# Mutating an antibody against sigma-70

The starting design is an antibody Fv that sits on a mostly helical face of RNA polymerase subunit sigma-70 from Eubacteriales, possibly a single domain of that protein. All structures and binding changes here are computed, and none is measured.

Target: MIDTIEKIKQGDLKAFEILFNEYKDKAFKTAYLITHNKDISEDIVQETFTACYLNIKKLKHPEYFKTWFYKILTRNAWKYSAKLKQEVAIDNIYDKVEEINFKNTQHNIEYFDNPTLNEEIKKLNINLQTTLILYYYNELTVKEIAKVMQCFEGTVKSRLHTARNKLKNALAENNFFMEGL

Starting design: VH: EVQLQESGPSLVKPSQTLSLTCSVTGDSLSSRQLSWIRKFPGNKLEYMGYIFLFDFTGYHPSLKSRISITRDTSKNQHYLQLSSVTTEDTATYYCANLRLEYWGEGTLVTVSA VL: DIVLTQSPATLSVTPGDSVSLSCRASQSVGSALHWYQQKSHESPRLLIKYEDELESGIPSRFSGSGSGTDFTLSINSVETEDFGMYFCQQSYSALATFGGGTKLEIK

The two are predicted to dock like this:
């Protein structure tokens, strides 16, 4: 991926398509887990990749692309979440059960396909929710999440602890199946 | 060298649809992605929207219900449509590459009865 | 949406003066802030990209500085050709926005 980033900085369009195909499915799922809306998530992904294209020349160290990308993605997702809060009602703005074609790529992804788990995550405040998603779904380290969310590592650890405890209690009441959280 | 040239009517009546074309030469990337910008009387610039790779588009929120940006890569042309125009849409319209590094000459469109 | 506020609206100077134009963003845009010049009957011309990078062909008397929310375009020893409108523009979001502009005019 580092070579791909350098080629994109030089204007290589095919390198950008490789980057897009590598990140698009995880980016969409991350946005969907935060906003719970398909159309909004498509907008977030579009805006994130467009902003990446516009600004990738300023990314001095390609090895930091992942945190840089998720910083843009989470900021866009939070922008739309704040907009949702400003509306009088959120009725019909969240998707009901909908067939969304997520690619399963890693050992934690099946947790985030479970509707029961998603409903419990949805109840968390945005900071706990985002921290949990970045850590377990996107597999970012605590240090990387601290950079993405612009907070101290201690804050990330505290948020993970709180989020895990809230989910554990709720899932124990609803036939908990999330081992290893 | 990249060259961008706007074309279309200079006078449009209120309630009609404004249609502009941007012709691109000398750059395969600008044949696939482009921005539209307008300058109002009083020297205020407004970014209207873009078309990006993968047919992604983004529009200024105040225009979202009336704007369409499309392209025909076989003709190296991009199109702006703005419906239900009013005199407040009188402006000089520009196309530019996505990063706004090089701009067309602009075309003045007056909306008047 | 990211609002860019430019000040002053008009700046009257004598050729040879050094000036600074301000652009303030409603939220941090990192270094994704660009500066344009537009003279009468011309298209906007990119001067500075990404806060402080001088565009090829632009005189070295132009420079940019700042970061985050506060940005400055500086012109060292204004020349008669420099009079016109100056705009800042952000690319932090996919949907660009422009500042309201500063008119640089002869005193």

Residues are numbered sequentially along each chain, not by an antibody scheme. The heavy-chain CDR-H2 loop lays hydrophobic side chains across target Leu13, Phe16, Phe20 and Thr50, while CDR-H3 meets Tyr53 and Leu54. The light chain covers target Glu47, Asn55, Lys58 and Arg75. Each candidate is made from the best design so far, called the parent.

Candidate 1. Relative to the parent, heavy-chain p.Phe52Gly makes a far poorer predicted binder. The phenylalanine rests against target Phe16, Thr50 and Tyr53, and with glycine no reliable pose emerges. Removing the ring probably leaves a cavity in this largely nonpolar patch.

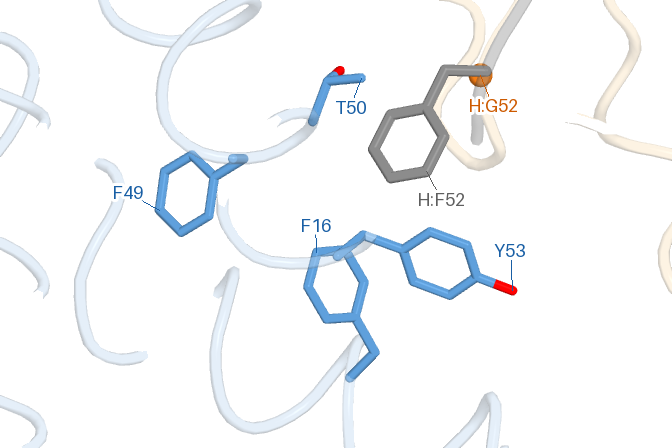
Heavy-chain p.Phe52Gly near target Phe16, Phe49, Thr50 and Tyr53, with the old side chain gray, the new orange and target residues blue. In every panel, a dashed line is a polar contact in that particular model; the text goes by what most predictions agree on, which may be fewer bonds.

Candidate 2. Introducing heavy-chain p.Gln33Arg and p.Phe56Trp sharply lowers predicted affinity. In the parent, Gln33 hydrogen-bonds to target Tyr53, and Phe56 lies against target Phe20 and Gln46. The variant cannot be placed confidently. Both replacements are larger, and either might crowd the interface.

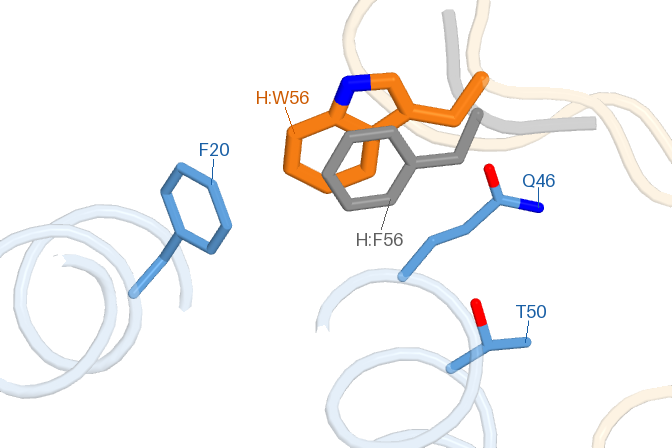
Heavy-chain p.Phe56Trp overlaid on the parent's pose, near target Phe20, Gln46 and Thr50.

Candidate 3. With light-chain p.Ala94Met, binding is expected to decrease steeply. This CDR-L3 alanine tucks against target Glu47 and Thr50, where a long methionine may not fit. The model finds no dependable placement for the variant.

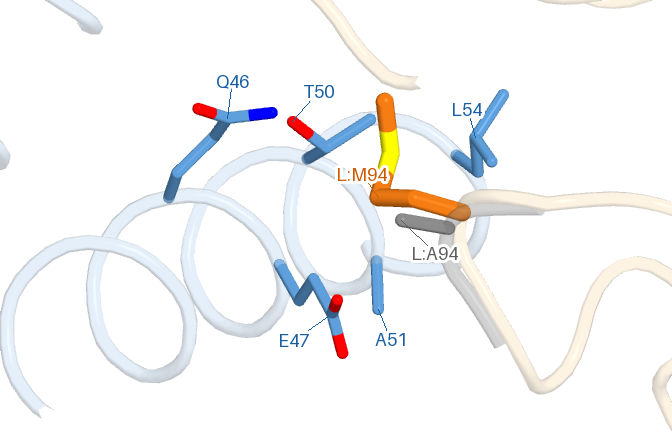
Light-chain p.Ala94Met overlaid on the parent's pose, near target Glu47, Thr50, Ala51 and Leu54.

Candidate 4. With light-chain p.Tyr50Met, predicted binding goes down. The CDR-L2 tyrosine hydrogen-bonds to the backbone of target Leu54 and leans on Lys58. Methionine touches target Asn55 and Lys58, bonding to the latter through its own backbone, but has no hydroxyl to offer Leu54. That may be the cost, though heavy-chain Tyr50 also loses its bond to target Gln46.

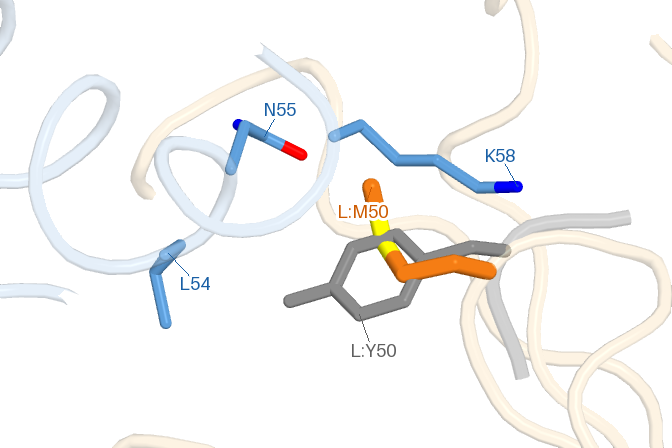
Light-chain p.Tyr50Met near target Leu54, Asn55 and Lys58.

Candidate 5. Next come heavy-chain p.Ser31Arg and p.Leu34Pro, and modelled binding deteriorates badly. Neither original residue steadily touches the target, so direct contacts do not explain why the pose becomes uncertain. Proline might distort CDR-H1, but its effect is not isolated.

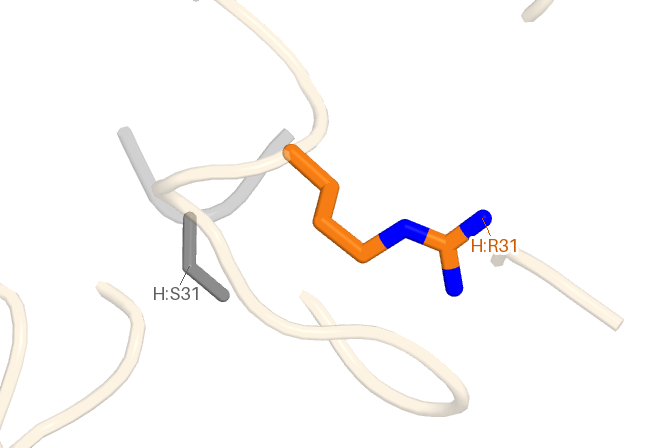
Heavy-chain p.Ser31Arg overlaid on the parent's pose, with no target residue close enough to draw.

Candidate 6. Light-chain p.Ser91Asn with p.Ala94Val makes a much poorer predicted binder. Ser91 sits against target Leu54 and hydrogen-bonds to Asn55 through both backbone and side chain, while Ala94 meets target Glu47 and Thr50. No convincing pose remains, perhaps because one or both sites lack room for extra bulk.

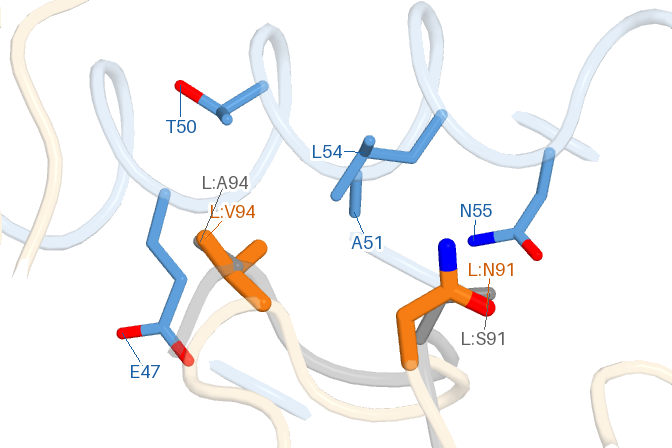
Light-chain p.Ser91Asn and p.Ala94Val near target Glu47, Thr50, Leu54 and Asn55.

Candidate 7. Introducing light-chain p.Ser28Asp and p.Glu53Trp greatly lowers predicted affinity. Ser28 has no stable target contact, but Glu53 forms a salt bridge with target Lys58, which tryptophan cannot do. That is a plausible cause, although the paired mutations and an unresolved pose leave it open.

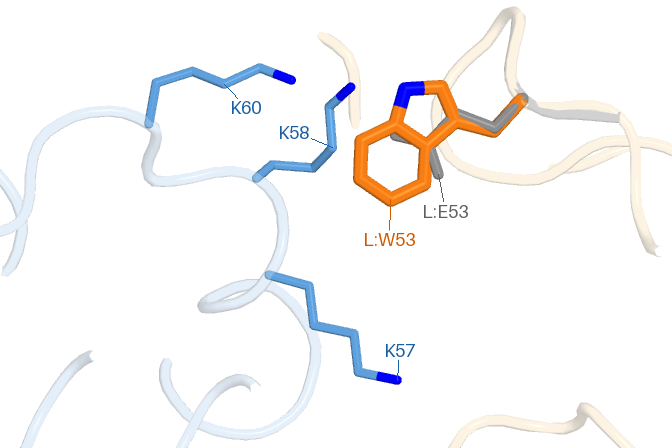
Light-chain p.Glu53Trp overlaid on the parent's pose, near target Lys57, Lys58 and Lys60.

Candidate 8. With heavy-chain p.Phe52Tyr, binding is expected to fall far below the parent's. A single added hydroxyl leaves the model unable to settle on a pose. Taken with the glycine result, this suggests that the pocket among target Phe16, Thr50 and Tyr53 needs filling but has little room for a polar tip.

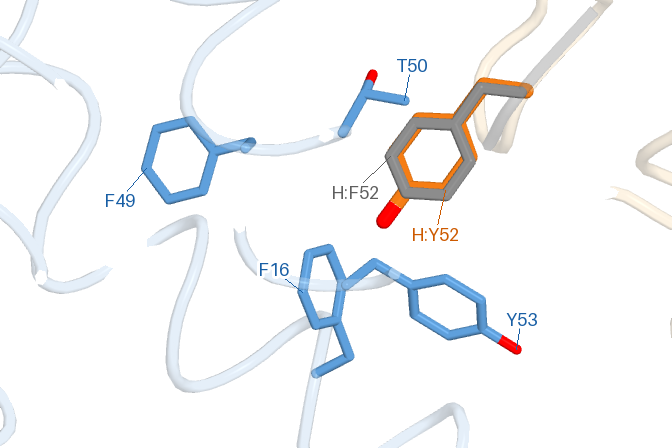
Heavy-chain p.Phe52Tyr overlaid on the parent's pose, near target Phe16, Phe49, Thr50 and Tyr53.

Candidate 9. With heavy-chain p.Arg32Lys and p.Thr57Tyr, predicted binding goes down a long way. Arg32 touches target Leu13 and pairs with Glu17, while the backbone of Thr57 bonds to target Gln46. Lysine keeps the charge and tyrosine adds bulk, but without a trustworthy pose neither can be singled out.

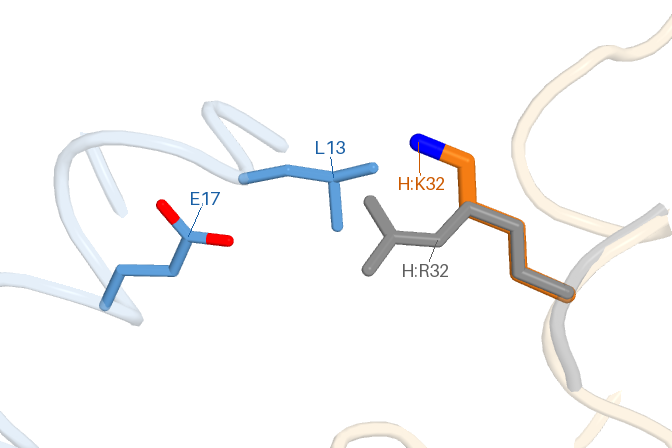
Heavy-chain p.Arg32Lys near target Leu13 and Glu17.

Candidate 10. For heavy-chain p.Leu29Phe and p.Leu98Tyr, modelled binding deteriorates severely. Leu29 contacts target Leu13, and Leu98 nestles against target Tyr53 and Leu54. The variant has no well-defined placement, possibly because one or both rings are too large.

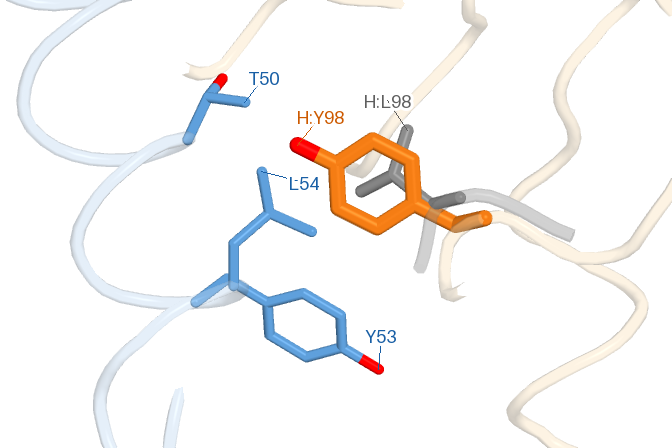
Heavy-chain p.Leu98Tyr near target Thr50, Tyr53 and Leu54.

Candidate 11. Heavy-chain p.Leu29Lys with p.Thr57Ile makes a better predicted binder. Where leucine pressed on target Leu13, lysine only grazes Gly11, Asp12 and Leu13. Ile57 keeps the backbone bond to target Gln46. Elsewhere, heavy-chain Arg99 gains contact with target Leu54 and a bond to the Ile8 backbone, and light-chain Ser31 reaches target Lys58. The benefit may come from this resettling, and neither mutation can take sole credit. Both carry forward into the new parent.

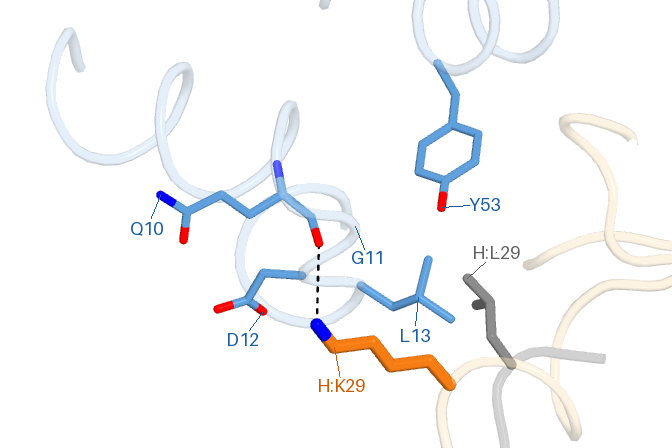
Heavy-chain p.Leu29Lys near target Gly11, Asp12 and Leu13.

Candidate 12. Introducing heavy-chain p.Tyr50His and p.Leu98Ile lowers predicted affinity drastically. Tyr50 bonds to target Gln46 and covers Thr50, while Leu98 fits against target Tyr53 and Leu54. The pose is no longer reliable. Histidine's shorter reach or isoleucine's earlier branching could be responsible.

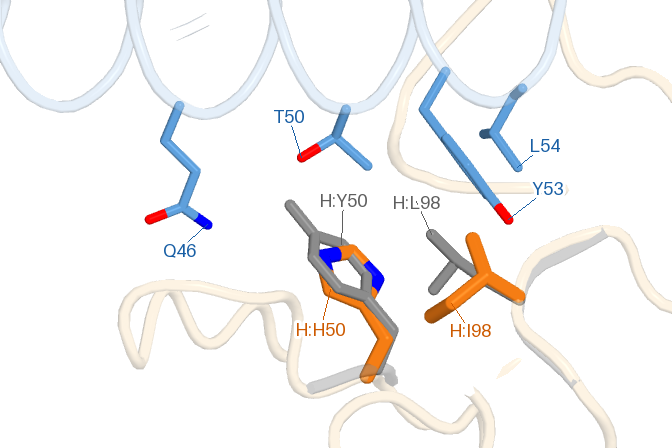
Heavy-chain p.Tyr50His and p.Leu98Ile overlaid on the parent's pose, near target Gln46, Thr50, Tyr53 and Leu54.

Candidate 13. With heavy-chain p.Arg32Glu, binding is expected to increase. The salt bridge to target Glu17 disappears and glutamate only brushes Leu13, so local contacts do not explain the gain. Heavy-chain Phe52 now reaches target Leu13, and light-chain Tyr92 adds a backbone bond to target Arg75. Heavy-chain Arg99 and light-chain Tyr50 lose contact with target Leu54 and Asn55, respectively. A small shift in seating may outweigh these losses. This candidate becomes the parent.

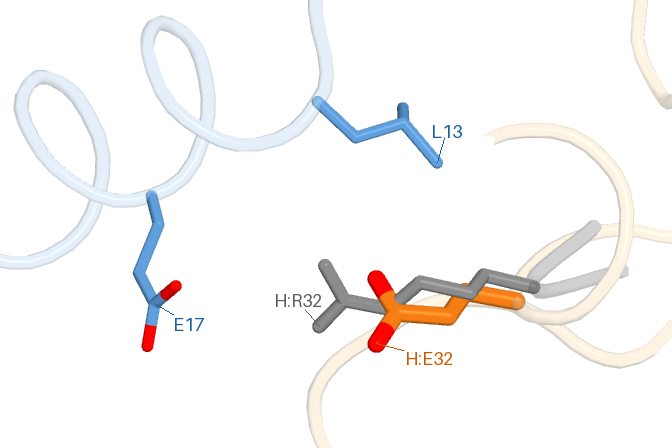
Heavy-chain p.Arg32Glu near target Leu13 and Glu17.

Candidate 14. With light-chain p.Tyr50Asn, predicted binding goes down. Asparagine still touches target Lys58 but gives up Lys57 and the bond to the Leu54 backbone. Heavy-chain Phe52 also slips off target Leu13, and heavy-chain Arg99 off the Ile8 and Lys9 backbone. Like methionine, asparagine seems unable to match tyrosine's combination of a broad ring and a far-reaching hydroxyl.

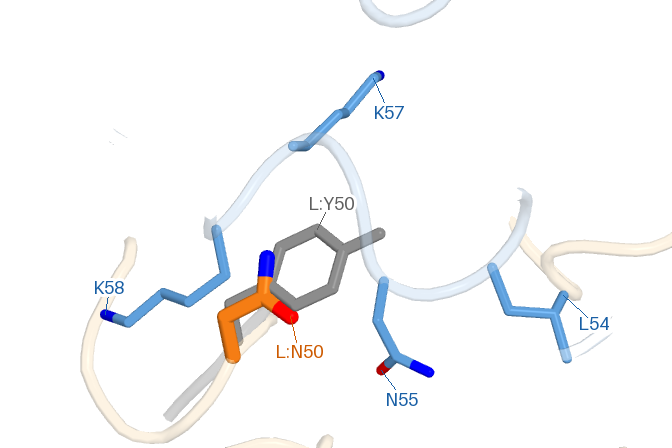
Light-chain p.Tyr50Asn near target Leu54, Asn55, Lys57 and Lys58.

Candidate 15. For light-chain p.Ala94Pro, modelled binding remains about the same. Proline keeps alanine's contacts with target Glu47 and Thr50 and adds Ala51. Its compact ring apparently fits where methionine does not, but the parent is retained.

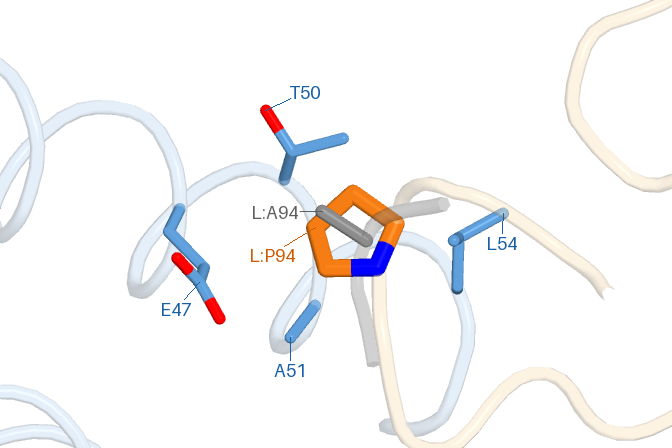
Light-chain p.Ala94Pro near target Glu47, Thr50, Ala51 and Leu54.

Candidate 16. Heavy-chain p.Ile57Pro with light-chain p.Tyr92Pro makes a far poorer predicted binder. Pro57 loses the backbone bond to target Gln46. Pro92 gives up tyrosine's bonds and packing with target Arg75 and merely skims Ala51 and Asn55. Proline lacks a backbone NH, which may matter at either site. Heavy-chain Tyr50 also lets go of target Gln46, and new contacts elsewhere, including a salt bridge from heavy-chain Lys64 to target Asp43, do not compensate.

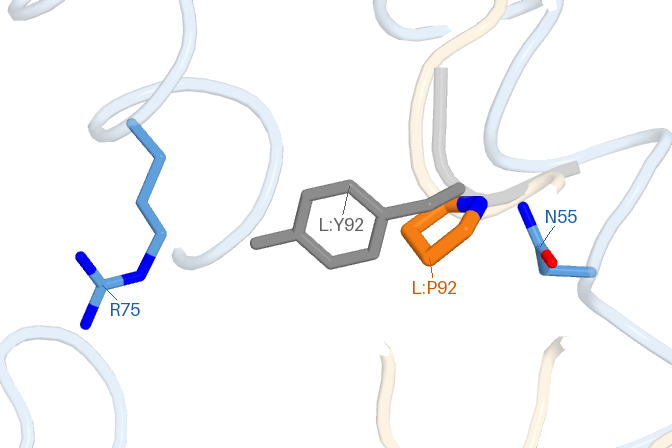
Light-chain p.Tyr92Pro near target Asn55 and Arg75.

Candidate 17. Introducing heavy-chain p.Tyr50Trp and light-chain p.Tyr92Phe steeply lowers predicted affinity. The new rings still rest on target Thr50 and Arg75, respectively, but their positions lose the hydrogen bonds to Gln46 and Arg75. Heavy-chain Arg99 also releases the backbone of target Ile8 and Lys9. Packing alone appears insufficient at one or both sites.

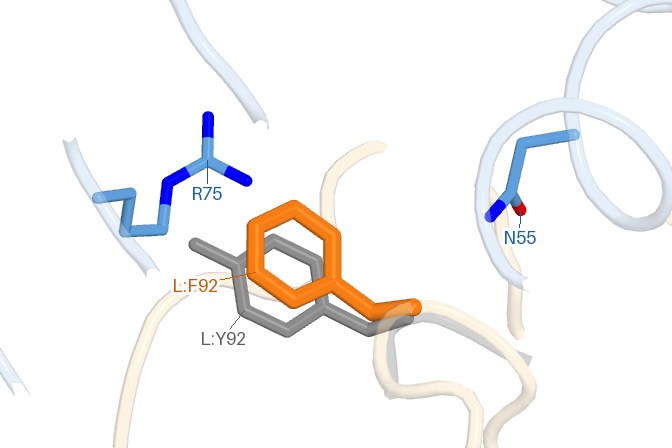
Light-chain p.Tyr92Phe near target Asn55 and Arg75.

The best design overall is candidate 13, which carries heavy-chain p.Leu29Lys, p.Arg32Glu and p.Thr57Ile. It is predicted to bind far better than the starting design, with a confidently modelled interface.

Final design: VH: EVQLQESGPSLVKPSQTLSLTCSVTGDSKSSEQLSWIRKFPGNKLEYMGYIFLFDFIGYHPSLKSRISITRDTSKNQHYLQLSSVTTEDTATYYCANLRLEYWGEGTLVTVSA VL: DIVLTQSPATLSVTPGDSVSLSCRASQSVGSALHWYQQKSHESPRLLIKYEDELESGIPSRFSGSGSGTDFTLSINSVETEDFGMYFCQQSYSALATFGGGTKLEIK

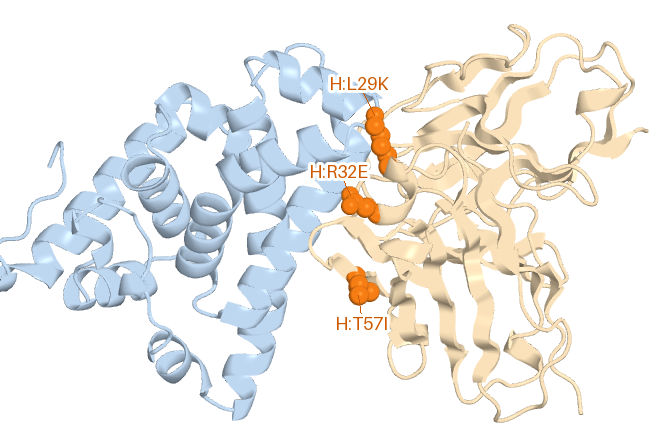
The final complex, with the target pale blue, the binder pale orange and side chains that differ from the start as orange spheres.

For this target, the predictions favor a closely fitted hydrophobic center. Heavy-chain Phe52 lies against target Leu13, Phe16, Thr50 and Tyr53, flanked by heavy-chain Leu53, Phe54, Phe56 and Leu98. Around that center they favor hydrogen bonds: light-chain Tyr50 to the target Leu54 backbone, light-chain Ser91 to Asn55, light-chain Tyr92 to Arg75, and heavy-chain Tyr50 and the Ile57 backbone to Gln46. Heavy-chain Gln33 and Arg99 hold target Tyr53, while acidic light-chain Glu53 and heavy-chain Glu101 pair with the target's lysines at 57, 58 and 60.

The clearest evidence comes from single mutations, which favor phenylalanine at heavy-chain 52, tyrosine at light-chain 50, compact alanine or proline at light-chain 94, and glutamate over arginine at heavy-chain 32. Paired mutations argue more tentatively against enlarging closely packed side chains, removing tyrosine hydroxyls or putting proline where the backbone bonds to the target. The predicted gains come from the rim, with the central side chains left intact.